# Side-chain edits in an antibody Fv modelled against a DUF4286 protein

The binder covers a patch of a DUF4286 domain-containing protein from Muribaculaceae, where strands meet a short helical stretch and a loop. The strands present aromatic and aliphatic side chains, and acidic residues lie beside them.

Target sequence: MLSAAIFNTTFYVERQHADRFLSWLRLTYIPEALASGMITDAMLMRLSEPPDPSAEAYALHLRAENASAANDWINTIGHSLIGLLAEEIGRERLLHFTTPMEQIEI

Starting antibody Fv: VH: QVQLVQSGAEVKKPGASVKVSCKAFGYTFTDFAIHWVRQAPGQGLEWVGWIKPENGETKYAQKFQGRVTMTRDTSISTAYMELSRLRSDDTAVYYCARTKFRFSFAPLAVWGQGTMVTVSS VL: DIQMTQSPSSVSASVGDRVTIACRASQDVINFLNWYQQRPGKAPQLLIYAASDLDSGVPSRFSGSGSGTDFTLTINSLQPEDFATYYCQQSKSTPSTFGGGTKLEIK

Modelled complex:
Amino acid sequence: MLSAAIFNTTFYVERQHADRFLSWLRLTYIPEALASGMITDAMLMRLSEPPDPSAEAYALHLRAENASAANDWINTIGHSLIGLLAEEIGRERLLHFTTPMEQIEI
Amino acid sequence: QVQLVQSGAEVKKPGASVKVSCKAFGYTFTDFAIHWVRQAPGQGLEWVGWIKPENGETKYAQKFQGRVTMTRDTSISTAYMELSRLRSDDTAVYYCARTKFRFSFAPLAVWGQGTMVTVSS
Amino acid sequence: DIQMTQSPSSVSASVGDRVTIACRASQDVINFLNWYQQRPGKAPQLLIYAASDLDSGVPSRFSGSGSGTDFTLTINSLQPEDFATYYCQQSKSTPSTFGGGTKLEIK
Repeated sequence: MLSAAIFNTTFYVERQHADRFLSWLRLTYIPEALASGMITDAMLMRLSEPPDPSAEAYALHLRAENASAANDWINTIGHSLIGLLAEEIGRERLLHFTTPMEQIEI
Repeated sequence: QVQLVQSGAEVKKPGASVKVSCKAFGYTFTDFAIHWVRQAPGQGLEWVGWIKPENGETKYAQKFQGRVTMTRDTSISTAYMELSRLRSDDTAVYYCARTKFRFSFAPLAVWGQGTMVTVSS
Repeated sequence: DIQMTQSPSSVSASVGDRVTIACRASQDVINFLNWYQQRPGKAPQLLIYAASDLDSGVPSRFSGSGSGTDFTLTINSLQPEDFATYYCQQSKSTPSTFGGGTKLEIK
């Protein structure tokens, strides 16, 4: 059975703040997620065609063995971390949402 | 207080044009897109288009392309929608609405009170 | 264009009831699904964005769920002020499109 929980968080950030956002992801969010013990792996992708030319779009896949624990971390500590960044750059400059997924076999 | 205030009701004949205004208060006008949405009497909501006040960039629904022009005057924080060659089925309340985020695709968090446009012979 | 289909078109319910409204997109809209409330004679008001996020000041009895093409708005413990028309909207693709609306009436 290869049923691992994947949480895909899509972020839209104003282009001029994309470098700060990526630095935060790499230095704060992803390390905190991995250190939580709830997240076993992370993969970061940039979306090739954002829906608005003023935006950069990123997908962060977080893999977890315990979906409930990971979901709780994302909605509590993860949400708070994203909130701190949003206060720094402007809450209106960052939109995000998380979609739970299950890895399935080809 | 973030608010959008629209111009008053209009009565027009077929073939005429109408220009509705939408004045923004309580925020930096150029920071957010303004969408226009209409609602015919007893009917649902229909998206007309948006304008980015920062640079004047617009996007229109295809059915209005060629008849609608959206403009703005940043010195008075006001957006405009002009609809030409009016027909009776253009009778509707026209709303302006500001996005929640600085992206044009964002949800519409702040709405004007609406402007009734009546097109009749 | 992405077509948005709401069901039911109207519902009659009592204060305290739980009401569920469905919205289906003809194409994948991911989480770009918003819900609006429109009281009679008033402009629409944003309730939910990104499928499940409550707008500021919206009571917790409102919730949204779904992703992709199938979405649900749920009102738990219906209150007198909730009698209104509800619209879903996709904001992924231009033209942005709305569902046909669901009128919620007091029984």

The structures and effects described here come from computational prediction rather than measurement, and real binding may differ. Numbering is sequential along each chain and follows no antibody scheme. Binder residues are marked VH or VL.

In the starting design, CDR-H3 lies across the patch. VH F101, F103 and F105 meet a surface that includes target Y12 and L95, VH R102 forms a salt bridge with target E14, and VH S104 hydrogen-bonds to target D52. From the other heavy-chain loops, VH F32 touches target E92 and VH K52 pairs with target D52. VL I30, N31 and F32 gather around target F97, while the framework residue VL Y49 rests on target L95. Each round edits the parent sequence, meaning the best design up to that point.

## Round 1: VH F101D and VH F105L

Our calculations indicate that VH F101D and VH F105L together strongly disfavor complex formation. In the parent sequence, VH F101 lies against target E92, L94 and L95, and VH F105 against target Y12, P51 and D52. The variant cannot be placed reliably on the target.

Two aromatic rings leave CDR-H3, and the aspartate would bring a negative charge next to target E92 and the leucines. Either change could be costly, and this round does not separate them. Neither edit is kept.

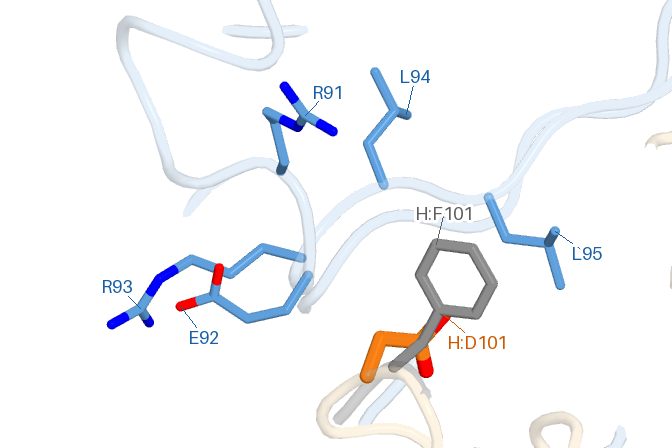
VH F101D, overlaid on the parent pose near target R91 to L95, with the old side chain in gray, the new one in orange and target residues in blue. Each close-up shows one of several predicted models, with close polar atoms joined by dashes; the description keeps to bonds found in a majority of the models.

## Round 2: VL A50E

Of VL A50E, we note that it greatly weakens predicted affinity. The CDR-L2 alanine only grazes target F97, and no dependable binding mode emerges with glutamate. A longer, charged side chain probably lacks both room and access to water beside that aromatic ring. The parent sequence is unchanged.

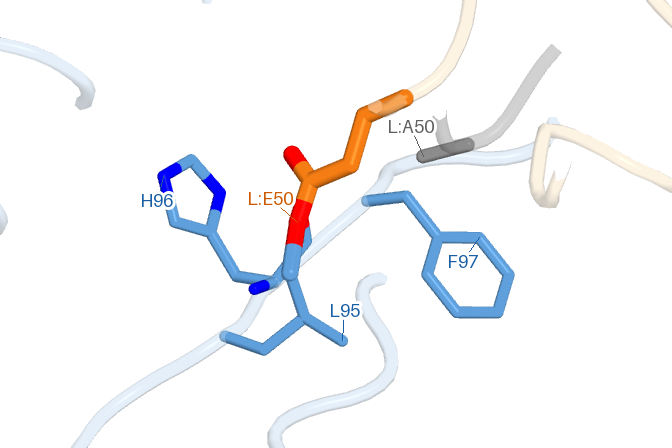
VL A50E beside target L95, H96 and F97.

## Round 3: VH K100P and VH S104R

The binder bearing VH K100P and VH S104R is predicted to engage the target far less tightly than the parent sequence does. Before the edits, VH K100 has only marginal contact with target E92, whereas VH S104 hydrogen-bonds to target D52 through both backbone and side chain. The variant's position is too uncertain to assign contacts.

Proline may distort CDR-H3, and arginine may not fit where serine sits, but their separate effects are unresolved here. Both edits are dropped.

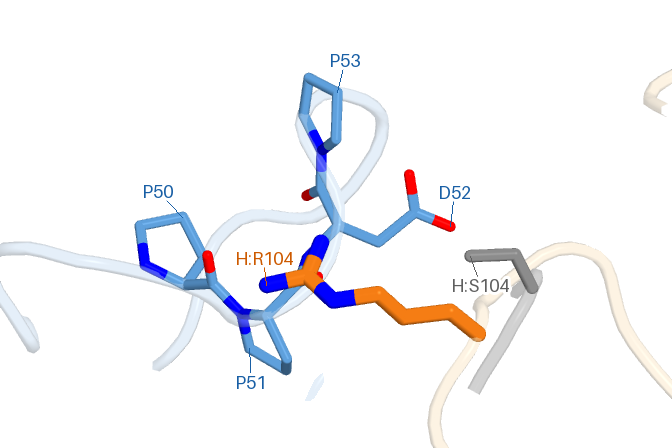
VH S104R, overlaid on the parent pose near target P50, P51, D52 and P53.

## Round 4: VL F32W

If we introduce VL F32W, what we expect to see is looser binding. This CDR-L1 phenylalanine touches target Y12 and F97. Tryptophan retains these neighbors and also reaches target L95, so the contacts alone do not explain the loss. One possibility is that the larger ring crowds this part of the sheet and keeps nearby binder residues from seating well. The edit is not carried forward.

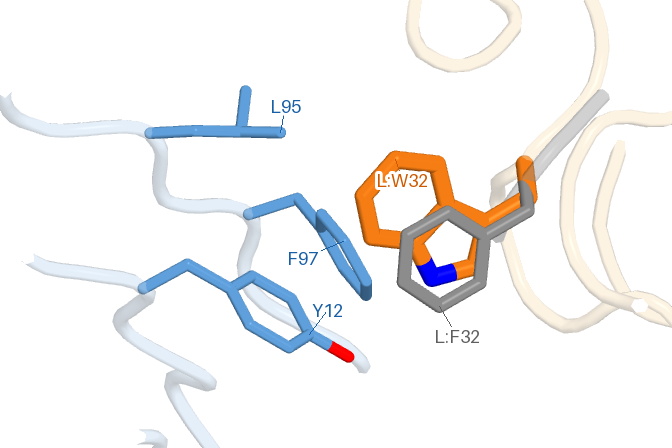
VL F32W with target Y12, L95 and F97.

## Round 5: VL A50Q

The likely effect of VL A50Q is that modelled binding gets much weaker. Alanine's light contact with target F97 gives way to a complex with no well-defined arrangement. Glutamine is about the size of glutamate but uncharged, so the similar result in round 2 suggests that bulk or polarity, more than charge, is the difficulty. VL A50 stays.

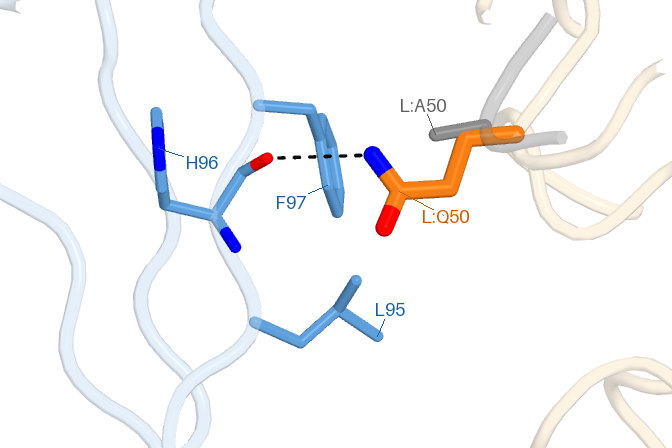
VL A50Q beside target L95, H96 and F97.

## Round 6: VH F105R

VH F105R makes predicted binding much weaker. The phenylalanine sits against target Y12, P51 and D52, and the arginine variant yields no trustworthy pose. Although arginine could in principle pair with target D52, tyrosine and proline rings make good partners for a flat, nonpolar side chain. Losing that packing probably outweighs any charge attraction. The parent sequence stands.

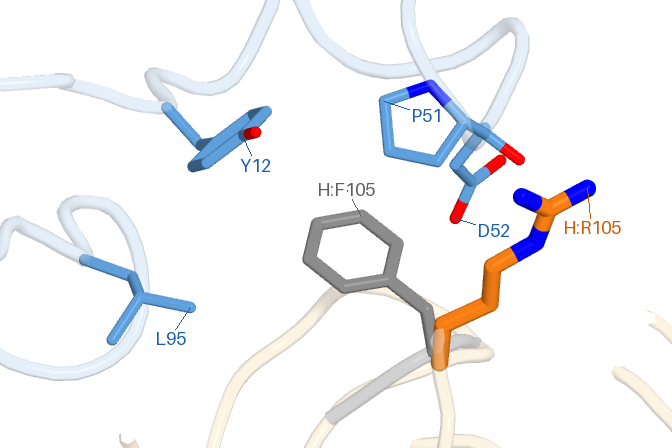
VH F105R, overlaid on the parent pose near target Y12, P51, D52 and L95.

## Round 7: VH F103W

Our calculations indicate that VH F103W strongly disfavors complex formation. VH F103, in the middle of CDR-H3, is surrounded by target Y12, V13, A55, R93 and L95. With tryptophan, the binder has no reliable placement. Since the edit preserves aromatic character, the likeliest reading is that this recess cannot hold the larger indole ring. The edit is discarded.

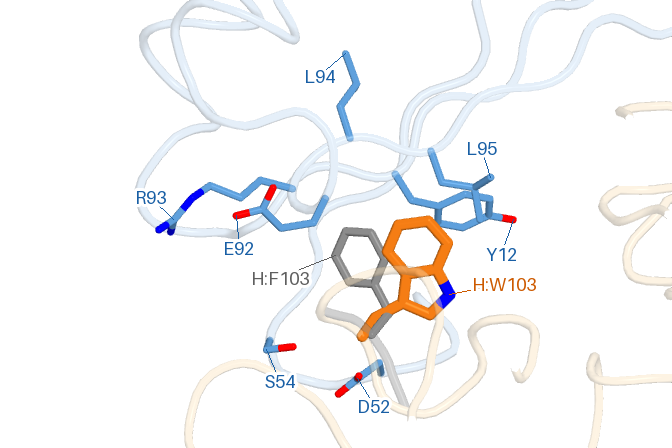
VH F103W, overlaid on the parent pose among target Y12, D52, S54 and E92 to L95.

## Round 8: VH S104K

For VH S104K, we note a large drop in computed affinity. The serine's hydrogen bonds tie CDR-H3 to target D52, whereas the lysine's contacts cannot be established. As with arginine in round 3, a positive charge near this aspartate is not enough. The site appears to suit a short hydrogen-bond donor that lets the binder backbone approach closely. VH S104 is retained.

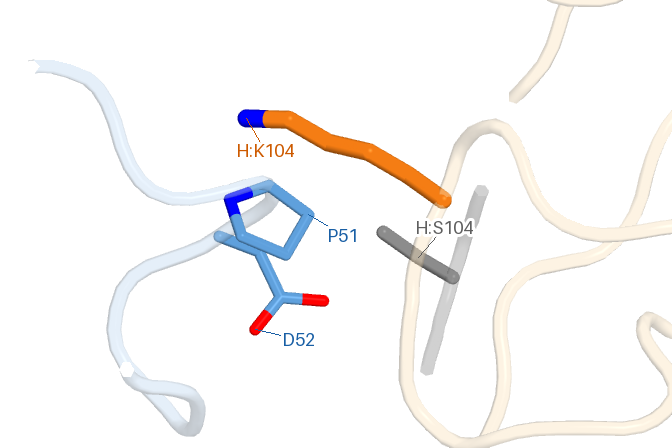
VH S104K next to target P51 and D52.

## Round 9: VH A33Y

The binder bearing VH A33Y is predicted to engage the target more tightly than the parent sequence does. Alanine at this CDR-H1 position has no consistent contact with the target, while tyrosine just reaches target D52 and S54. At the same time, the salt bridge from VH K52 to target D52 disappears.

Such light contacts do not fully account for the gain. The tyrosine may fill space beside the target loop, where its hydroxyl suits the polar surroundings, or it may brace the neighboring binder loops. VH A33Y enters the parent sequence.

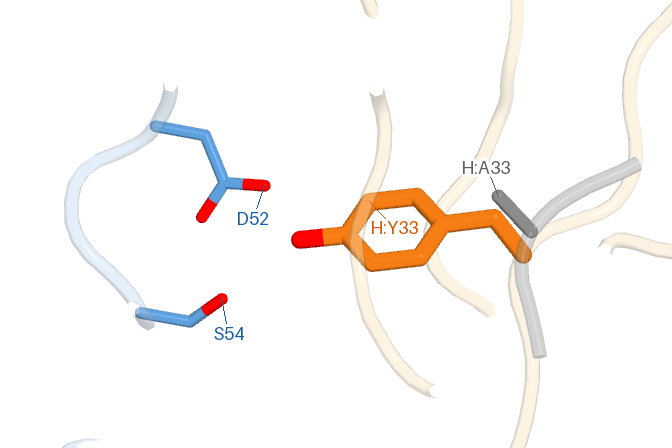
VH A33Y near target D52 and S54.

## Round 10: VL F32L

If we introduce VL F32L, what we expect to see is tighter binding. In the current parent sequence, VL F32 touches target Y12, P51 and F97. Leucine gives up target P51 but stays against the aromatic residues. Elsewhere, contacts seen in the starting design return: VH F103 meets target L95, and VL N31 hydrogen-bonds to target T99.

Together with round 4, this suggests that a smaller hydrophobic side chain here lets the surrounding interface settle more closely. VL F32L is carried forward alongside VH A33Y.

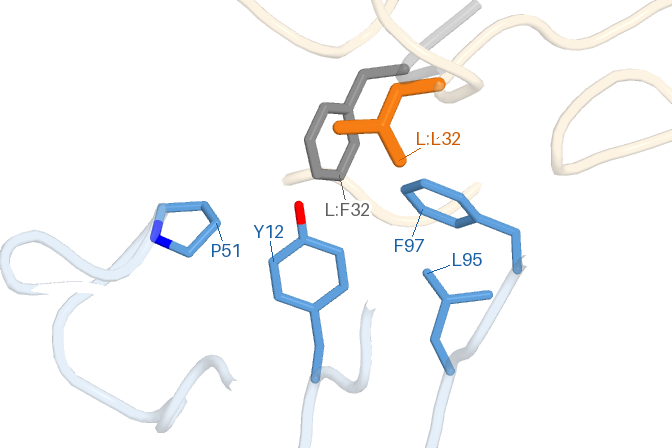
VL F32L with target Y12, P51, L95 and F97.

## Round 11: VL N31K and VL T94L

The likely effect of VL N31K with VL T94L is that modelled binding gets stronger. In CDR-L1, the lysine preserves asparagine's contact with target F97 and exchanges the hydrogen bond to target T99 for one to the backbone of target T98. VL position 94, in CDR-L3, makes no persistent target contact as either threonine or leucine.

Lysine plausibly suits the site because its aliphatic stem can lie along a ring while its amine reaches a backbone carbonyl. An indirect contribution from the leucine remains possible, however, so the gain belongs to the pair. Both edits join the parent sequence.

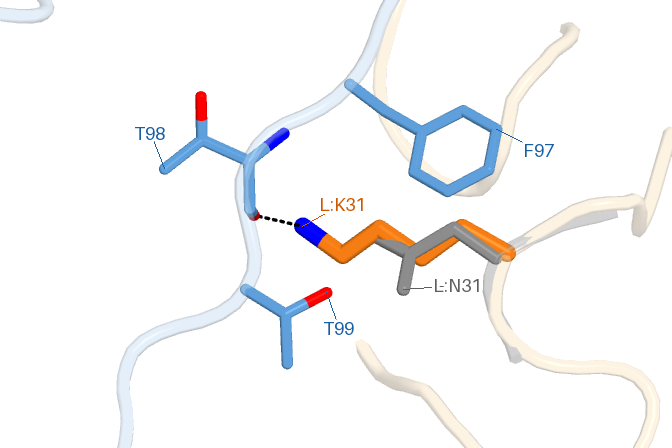
VL N31K alongside target F97, T98 and T99.

## Round 12: VH E57G

VH E57G makes essentially no difference to predicted binding. This CDR-H2 position has no lasting contact with the target before or after the edit, which fits the small consequence of removing its side chain and charge. The parent sequence keeps VH E57.

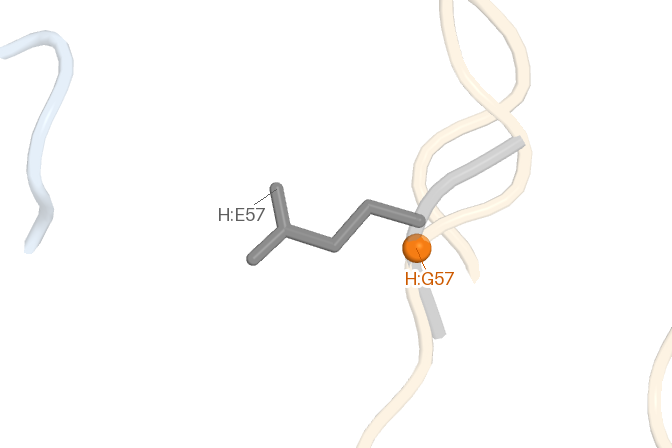
VH E57G, with no target residue close enough to be drawn.

## Round 13: VH K52L

Our calculations indicate that VH K52L is roughly neutral toward complex formation. Having lost its salt bridge in round 9, this CDR-H2 lysine only brushes target S54, and leucine makes no regular contact. The positive charge therefore seems dispensable with VH Y33 present. The edit is not adopted.

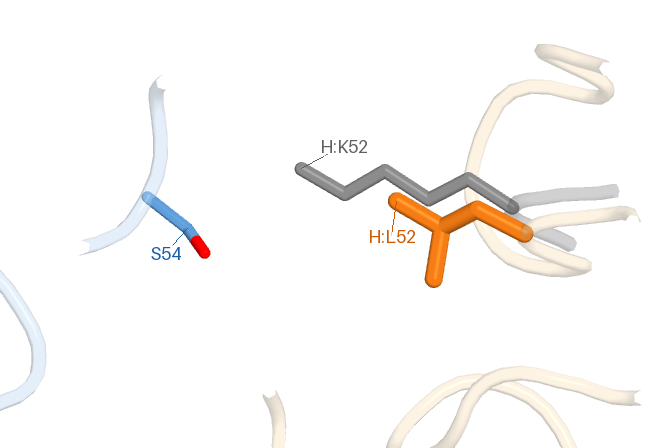
VH K52L near target S54.

## Round 14: VH F103L

Of VH F103L, we note that it leaves predicted affinity about as it is. The phenylalanine now contacts target Y12, V13, E14, A55, R93 and L95, of which leucine retains only Y12 and E14. VH F101 also loses contact with target R91, and the backbone hydrogen bond from VH S104 to target D52 is gone.

These losses would suggest a penalty, so the contacts do not explain the outcome. Set against round 7, the site seems to tolerate a smaller hydrophobic residue much more readily than a larger one. VH F103 remains in the parent sequence.

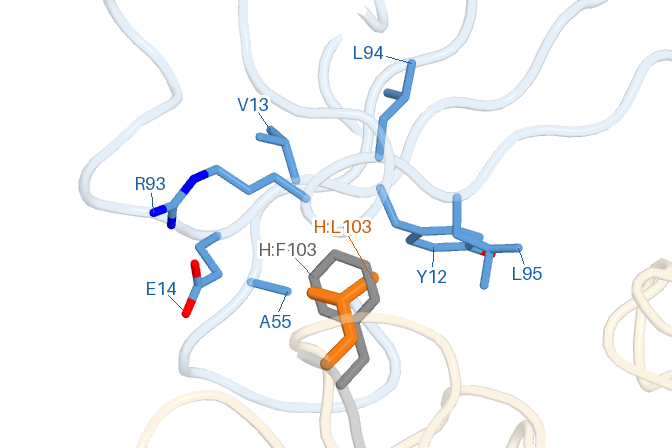
VH F103L among target Y12, V13, E14, A55 and R93 to L95.

## Round 15: VH Y33G

The binder bearing VH Y33G is predicted to engage the target far less tightly than the parent sequence does. Tyrosine's glancing contacts with target D52 and S54 vanish, and glycine supplies nothing in their place.

The penalty is larger than those contacts imply. With round 9, it suggests that the ring fills space or supports the binding loops, and glycine may also make CDR-H1 more flexible. VH Y33 is retained.

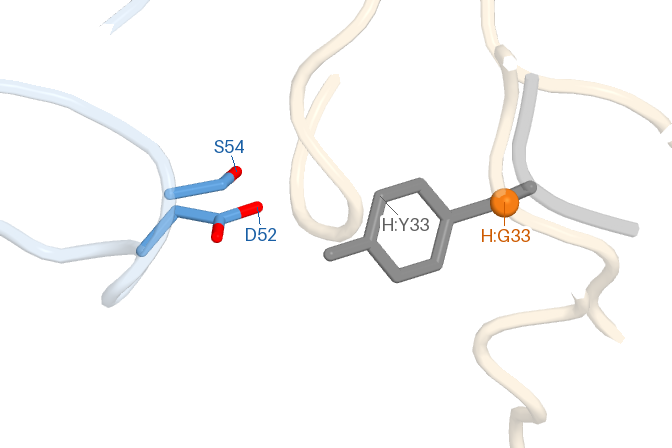
VH Y33G near target D52 and S54.

## The resulting design and what the target favors

The best design overall is the parent sequence established in round 11, carrying VH A33Y and VL N31K, F32L and T94L. Its predicted binding is far better than that of the starting design, and its interface is modelled with confidence.

Final sequence: VH: QVQLVQSGAEVKKPGASVKVSCKAFGYTFTDFYIHWVRQAPGQGLEWVGWIKPENGETKYAQKFQGRVTMTRDTSISTAYMELSRLRSDDTAVYYCARTKFRFSFAPLAVWGQGTMVTVSS VL: DIQMTQSPSSVSASVGDRVTIACRASQDVIKLLNWYQQRPGKAPQLLIYAASDLDSGVPSRFSGSGSGTDFTLTINSLQPEDFATYYCQQSKSLPSTFGGGTKLEIK

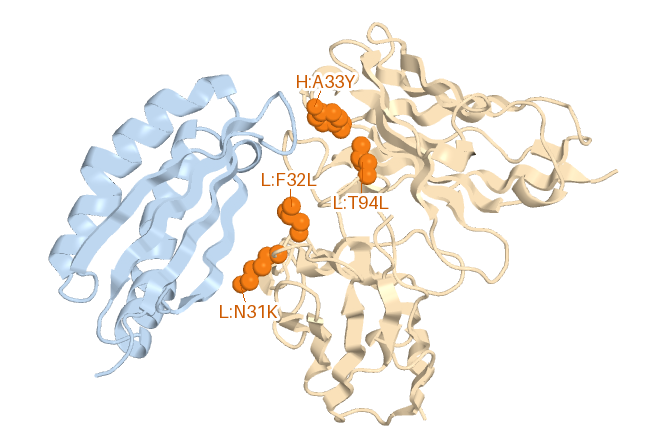
The final complex, with the target in pale blue, the binder in pale orange and side chains that differ from the start as orange spheres.

The predictions favor an interface carried by VH positions 101 to 105. Phenylalanines at VH 101 and 105 cover the surface from the target helix, across L95 and Y12, to P51. VH 103 suits a hydrophobic residue of moderate size, either phenylalanine or leucine. Between these, the small VH S104 hydrogen-bonds to target D52, while VH R102, which no round varies, pairs with target E14 and bonds backbone to backbone with target E92. Beside the target loop, tyrosine is favored at VH 33.

Around target F97, the predictions favor compact nonpolar side chains: leucine at VL 32 and alanine at VL 50. Lysine at VL 31 is supported only in combination with leucine at VL 94. The side chains at VH 52 and 57 appear to matter little in the final background.

The predictions argue against tryptophan at VH 103 or VL 32, long polar residues at VL 50, glycine at VH 33, and basic residues at VH 104 or 105, despite the nearby target D52. VH F101D, F105L and K100P are disfavored only as parts of paired edits. Overall, this surface appears to reward side chains that fit the available space more than added charge.